# Design review: a nanobody against bacterial pyruvate kinase

Target, bacterial pyruvate kinase (possibly a single domain): MKKRKGIIDRIEEKWVVVEFDDGMRDILISRFPMTVESGDVIWMDEYGHIEKDDRERQRLSNEIDELMEELWED

Starting nanobody, numbered sequentially along the chain: QVQLVESGGGLVQAGGSLRLSCAASGRTSSIAAMGWFRQAPGKEREIVGAIDLLFDIIYYADSVRGRVTISRDYAQNTVYLQMNSLKPEDTAVYYCAAREDVPLFSGREPSDYDYWGQGTQVTVSS

This is the structural model for those sequences.
Amino acid sequence: MKKRKGIIDRIEEKWVVVEFDDGMRDILISRFPMTVESGDVIWMDEYGHIEKDDRERQRLSNEIDELMEELWED
Amino acid sequence: QVQLVESGGGLVQAGGSLRLSCAASGRTSSIAAMGWFRQAPGKEREIVGAIDLLFDIIYYADSVRGRVTISRDYAQNTVYLQMNSLKPEDTAVYYCAAREDVPLFSGREPSDYDYWGQGTQVTVSS
């Protein structure tokens, strides 16, 4: 099964503009089974299944929490 | 909106080759797949083949498999249909079609496609 990673660039009236490694693509908003916003990471497979990838968001959140802990040194 | 323009049709002798081109313009980033269809006199429009532009998955109809090749030029938003070993029964108007909906396995029915070109005549003489 082939999958491609995309990053949501912006949302237009009927289009979600997604950045893939080879450029921008417009995907019908009705193809998304969940709410998306700019900056979300998604995976799309060759069958049209779209999933949000929360792992990258979680990793970045953990890094920020570590930096905040260092700054706050109680 | 998307516009499609076919070119490359013409008259050719049986056993010959032709290369059709389909140039897309307009909001081409919305195109998920492109297909080639044909309509012979008195027959319904039928698929020749299609390509999924996101995954480069290609489908060929059984009637032409092994005799045609679909390729694309990423920079020019152009899809090609190379036809070899042409037969008189390949005589038809050939249409380029485009589909925004992603991904439905290189849609195989005319109703699966959202935009259509004007068609180009291919005539294969015996």
């Amino acid at each position: 099964m082939k999958k491609r990673k995309g990053i949501i660039d912006r949302i237009e009236e009927k289009w979600v503009v997604v950045e893939f490694d080879d450029g921008m693509r417009d995907i019908l908003i009705s193809r998304f089974p969940m709410t998306v916003e700019s900056g979300d990471v998604i995976w799309m497979d060759e069958y049209g299944h779209i999933e949000k990838d929360d792992r990258e968001r979680q990793r970045l959140s953990n890094e920020i929490d570590e930096l905040m802990e260092e700054l706050w040194e109680d | 909106q998307v516009q499609l323009v076919e070119s490359g049709g013409g008259l050719v002798q049986a056993g010959g080759s032709l290369r059709l081109s389909c140039a897309a313009s307009g909001r081409t980033s919305s195109i998920a797949a492109m297909g080639w269809f044909r309509q012979a006199p008195g027959k319904e429009r039928e698929i020749v083949g299609a390509i999924d532009l996101l995954f480069d998955i290609i489908y060929y109809a059984d009637s032409v498999r092994g005799r045609v090749t679909i390729s694309r030029d990423y920079a020019q938003n152009t899809v090609y249909l190379q036809m070899n070993s042409l037969k008189p029964e390949d005589t038809a108007v050939y249409y380029c079609a485009a589909r925004e909906d992603v991904p439905l396995f290189s849609g195989r029915e005319p109703s699966d496609y959202d935009y259509w070109g004007q068609g180009t005549q291919v005539t294969v003489s015996s």

All structures and binding effects here are predictions from modelled interfaces, not measurements.

## First contacts across the three loops

Round 1 tries S29H+F105L. In CDR1, S29 hydrogen-bonds to target D26 through both backbone and side chain, while F105 in CDR3 rests against target Y47. If this pair is made, binding is likely to be poorer. The model cannot place the variant with confidence, and neither change can be blamed alone.

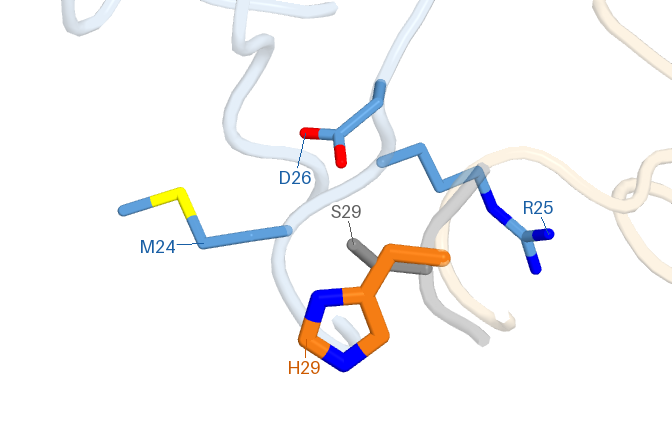
S29H beside target M24, R25 and D26, with the old side chain gray, the new one orange and the target's residues blue. Throughout, dashed lines are the polar contacts of just the one model drawn; the text goes by what most predictions agree on, which may be fewer bonds.

Round 2 makes I57T in CDR2, where the isoleucine lies against target E46. With I57T in place, the binder is predicted to outperform the starting design, and the change is kept. T57 only grazes target K2 and E46, while binder P103 gains contact with target M44. A smaller, polar residue may suit this charged edge better.

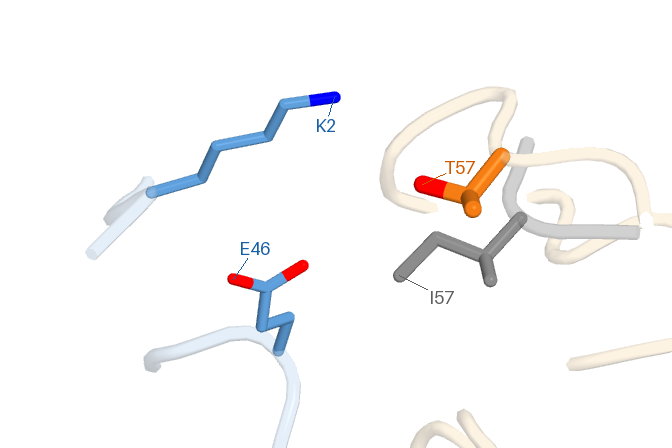
I57T near target K2 and E46.

## CDR2 and the neighbouring CDR1 positions

Round 3 tests F55D. This CDR2 ring spreads across target K2, K3, R4, D45 and E46. The F55D variant is predicted to bind far worse and is dropped. No reliable pose emerges. Despite the basic residues nearby, aspartate probably cannot replace the ring's broad surface, and target D45 and E46 may repel it.

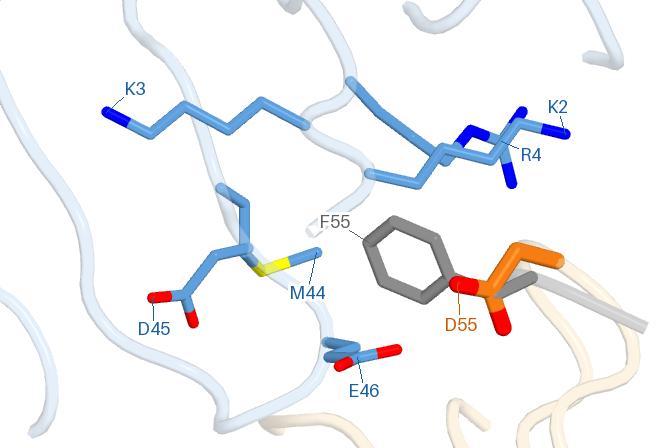
F55D among target K2, K3, R4, M44, D45 and E46.

Round 4 moves next door with L54D. The leucine leans on target R25, and its backbone hydrogen-bonds to target R4. The predicted call on L54D is worse binding. D54 keeps that bond and forms salt bridges with both arginines, but binder L53 loses its backbone bond to R25. The ion pairs apparently do not repay the cost of stripping water from a charge where a hydrophobic group sat.

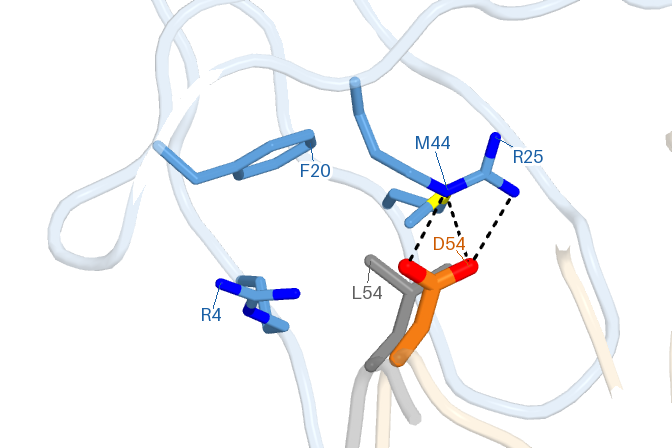
L54D with target R4, F20, R25 and M44.

Round 5 makes S30D in CDR1, where the serine sits against target W15. The expected effect on affinity is strongly detrimental. The pose becomes uncertain, perhaps because a carboxylate fits badly between the tryptophan and nearby target D26.

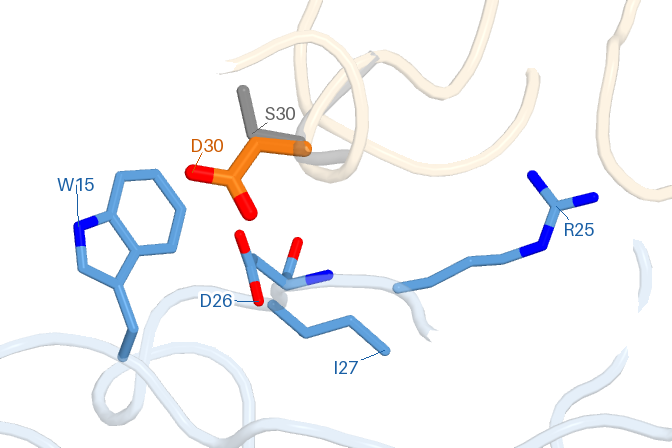
S30D laid onto the earlier design's pose, with target W15, R25, D26 and I27.

Round 6 combines L54F+F105Y, replacing the leucine on target R25 and the phenylalanine on target Y47. This pair is expected to raise affinity, and both changes are carried forward. F54 keeps the backbone bond to target R4 and covers F20, R25 and M44. Y105 stays on Y47 and adds packing and a backbone hydrogen bond with target E46. Better filling of the hydrophobic patch at F20 and M44 is a plausible reason, though either change could supply the gain.

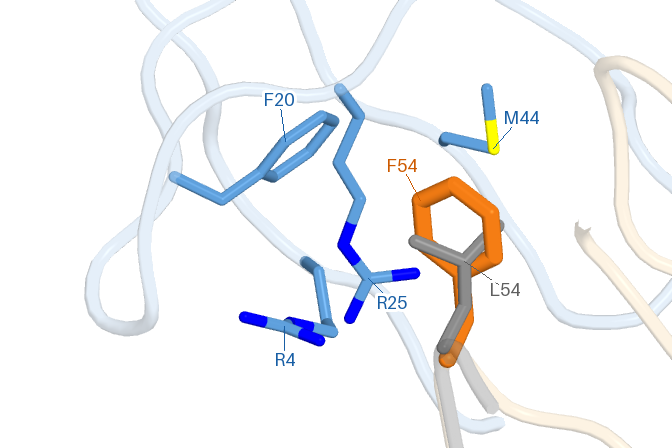
L54F with target R4, F20, R25 and M44.

Round 7 tries I31E+L53R. Binder I31 in CDR1 just brushes target R25, to which the backbone of L53 in CDR2 hydrogen-bonds. If both changes are made, binding is likely to be much poorer. With no trustworthy pose the cause is open, although the new arginine could repel R25.

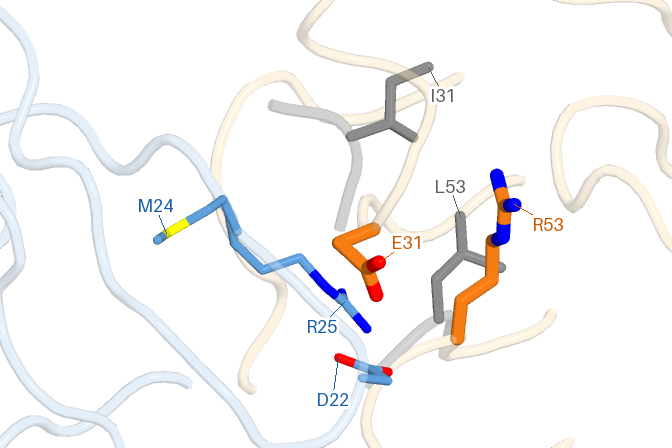
I31E+L53R laid onto the earlier design's pose, with target D22, M24 and R25.

Round 8 makes S29L, replacing the serine hydrogen-bonded to target D26. With S29L in place, the binder is predicted to fall far short of the best design so far. The backbone pairing survives, but the side-chain bond is gone. The position seems to need a compact polar residue, which would also fit the histidine result in round 1.

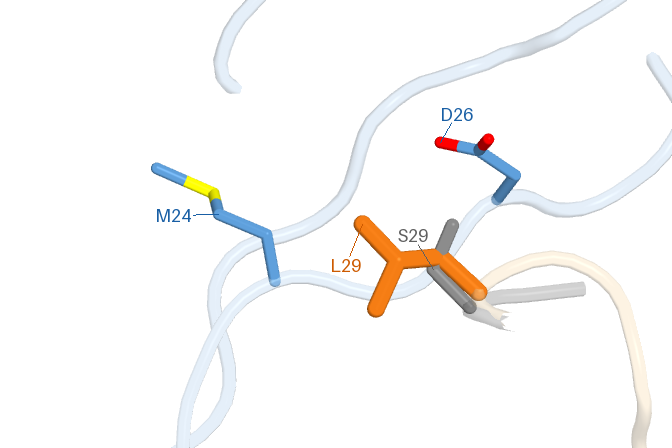
S29L beside target M24 and D26.

## CDR3 and target R31

Round 9 tests P103D+L104F. The proline touches target M44, E46 and G48, while the leucine scarcely reaches E46. This variant is a keeper, predicted to bind better. D103 forms a salt bridge with target R31 and rests on Y47, whereas F104 remains peripheral. Binder E100 also gains a salt bridge with target K14, and F54 and F55 extend their packing. Charge matching probably helps, but the pair shares the credit.

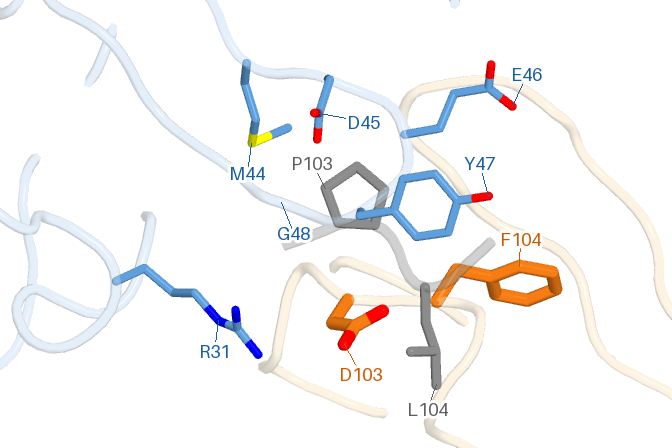
P103D+L104F with target R31, M44, D45, E46, Y47 and G48.

Round 10 makes S106Q at a CDR3 position with no lasting target contact. The predicted call is no real difference, so the serine stays. Q106 also fails to engage, which probably explains the tolerance. Binder Y105 loses its contacts with target E46 and D103 leaves Y47, with small gains elsewhere in the loop.

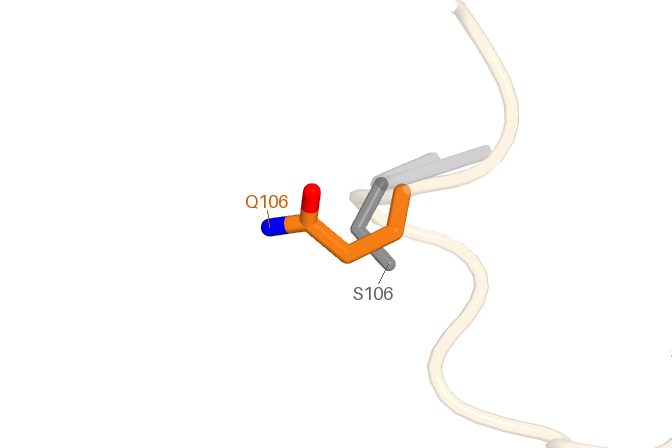
S106Q, with no target residue close enough to be drawn.

Round 11 tries D101W, replacing a CDR3 aspartate that forms a salt bridge with target R31. The predicted effect on affinity is severely detrimental. W101 hardly meets R31, and the bridge from binder E100 to target K14 also disappears. The acid may both pair with the arginine and position the loop.

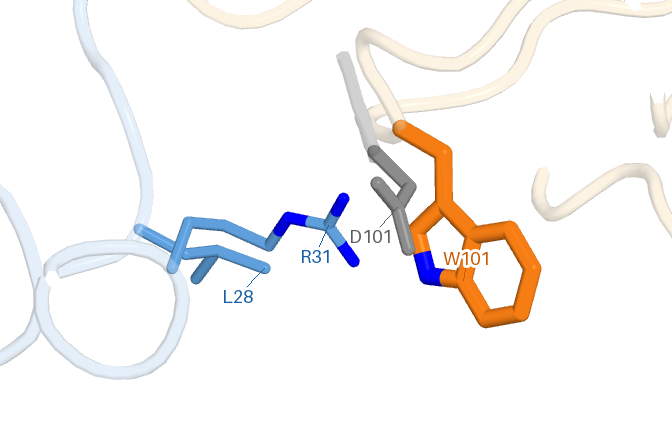
D101W near target L28 and R31.

## Side chains around target M44 and E46

Round 12 makes F55T, where the ring now covers target M44 as well as K2 to R4, D45 and E46. F55T in the binder is expected to lower affinity. Threonine retains only E46, and binder F54 slips off target I27. As with aspartate, a short side chain seems unable to span this surface.

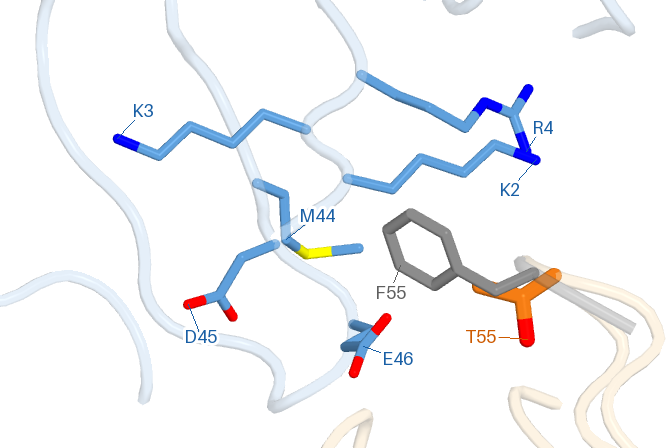
F55T among target K2, K3, R4, M44, D45 and E46.

Round 13 tests F104G, at a ring that only skims target E46. If F104G is made, binding is likely to be poorer. G104 makes only faint contacts, and binder V102, D103 and Y105 each lose an interaction. Direct contacts explain little, since round 10 tolerates some of the same losses. Glycine may leave CDR3 too flexible.

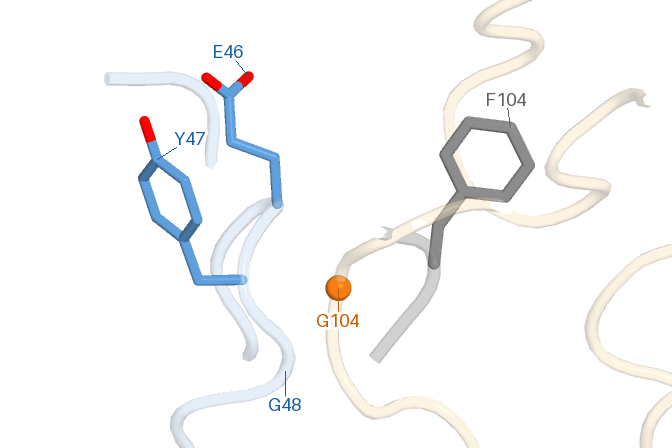
F104G near target E46, Y47 and G48.

Round 14 combines F54L+Y105I. F54 covers target F20, R25, I27 and M44, while Y105 hydrogen-bonds to target E46 and lies against E46 and Y47. With this pair in place, the binder is predicted to trail the best design so far by a wide margin. L54 gives up F20 and I27, and I105 keeps only Y47. Together with round 6, this suggests that the aromatic pair matters, without showing which ring matters more.

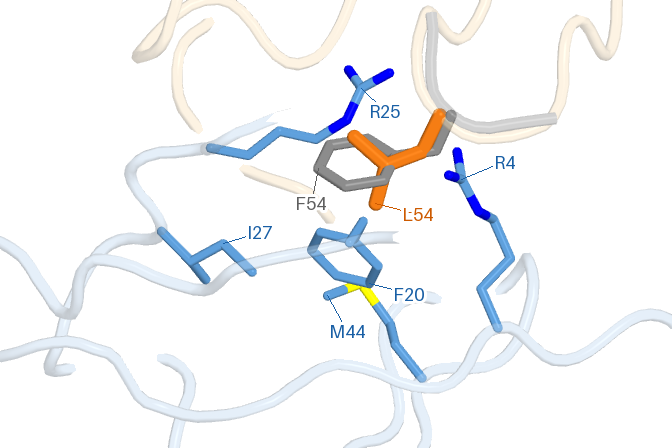
F54L with target R4, F20, R25, I27 and M44.

## The target surface from K14 to R31

Round 15 tries S29N+V102Q. The serine bonds to target D26, and the CDR3 valine nestles against target I27, R31, M44 and G48. The variant is predicted to bring neither gain nor loss and is not adopted. N29 keeps the backbone pairing with D26 and hydrogen-bonds to the backbone of target M24. Q102 bonds to the backbone of target D26 and L28 while staying on I27 and M44. New polar contacts may offset the lost ones, or the changes may cancel each other.

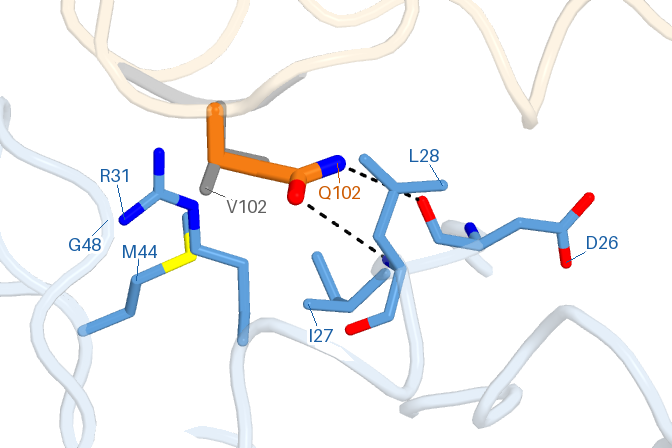
V102Q with target D26, I27, L28, R31, M44 and G48.

Round 16 makes D101F, at the aspartate paired with target R31. The predicted call is much worse binding. F101 does lie against target R31 and G48, but the salt bridge is gone, as is the one from binder E100 to target K14. With tryptophan faring similarly, aromatic bulk looks a poor substitute for this charge.

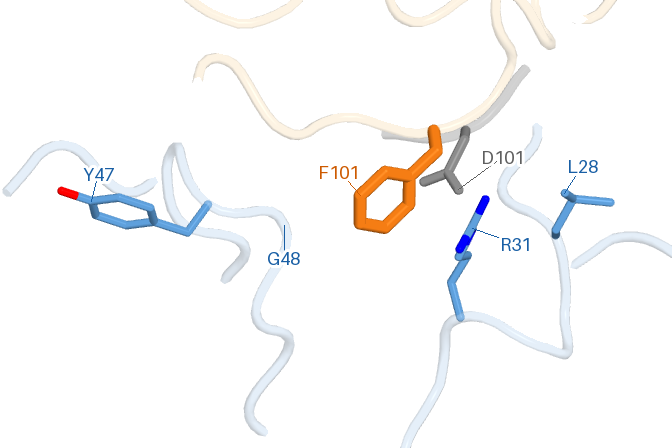
D101F with target L28, R31, Y47 and G48.

Round 17 tests F55I+E100K. F55 spans its broad patch around target R4 and E46, while E100 in CDR3 pairs with target K14 and touches W15. The expected effect on affinity is strongly detrimental. The model finds no dependable pose. Losing the ring and placing a lysine opposite K14 could each hurt, and this round cannot separate them.

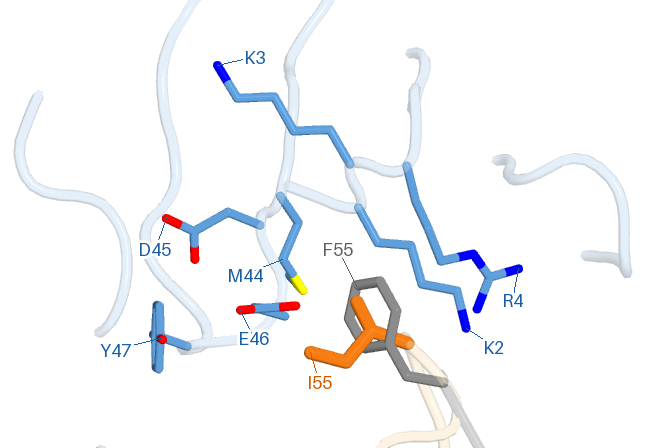
F55I among target K2, K3, R4, M44, D45, E46 and Y47.

## The resulting interface

The best design overall comes from round 9 and carries L54F+I57T+P103D+L104F+F105Y. It is predicted to bind far better than the start, with a confidently modelled interface.

Final sequence: QVQLVESGGGLVQAGGSLRLSCAASGRTSSIAAMGWFRQAPGKEREIVGAIDLFFDTIYYADSVRGRVTISRDYAQNTVYLQMNSLKPEDTAVYYCAAREDVDFYSGREPSDYDYWGQGTQVTVSS

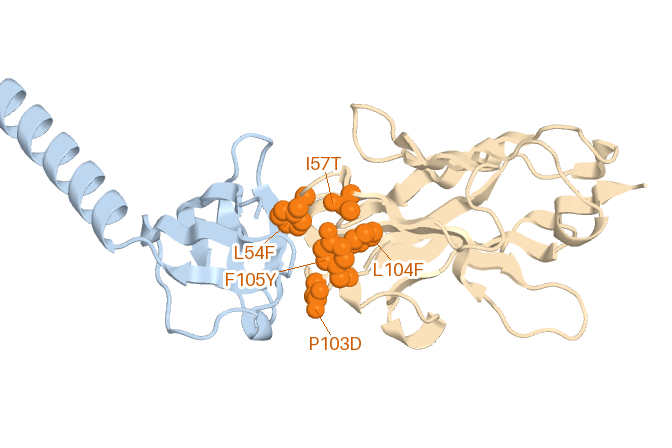
The whole final complex, with the target pale blue, the binder pale orange and side chains that differ from the start as orange spheres.

In CDR2, the predictions favor binder F54 over the target's F20, R25, I27 and M44, and F55 across K2 to R4 and M44 to E46. The smaller, polar T57 is preferred to isoleucine at the edge.

In CDR3, they favor acids facing the target's basic residues, with binder D101 and D103 at R31 and E100 at K14. Of these, only D101 is tested alone. Binder Y105 fits against target E46 and Y47, position 104 prefers phenylalanine to glycine, and position 106 tolerates glutamine.

In CDR1, they favor a small hydrogen-bonding residue at binder position 29, facing target D26, and serine at 30 against W15. Binder R27 pairs with target E12 and D26 in both the starting and final models but is never varied.

The predictions argue against acids at binder positions 30, 54 and 55, leucine at 29, aromatics at 101 and shrinking F55. Nearby positive charge on the target is not enough to justify an acid where hydrophobic packing already holds the interface.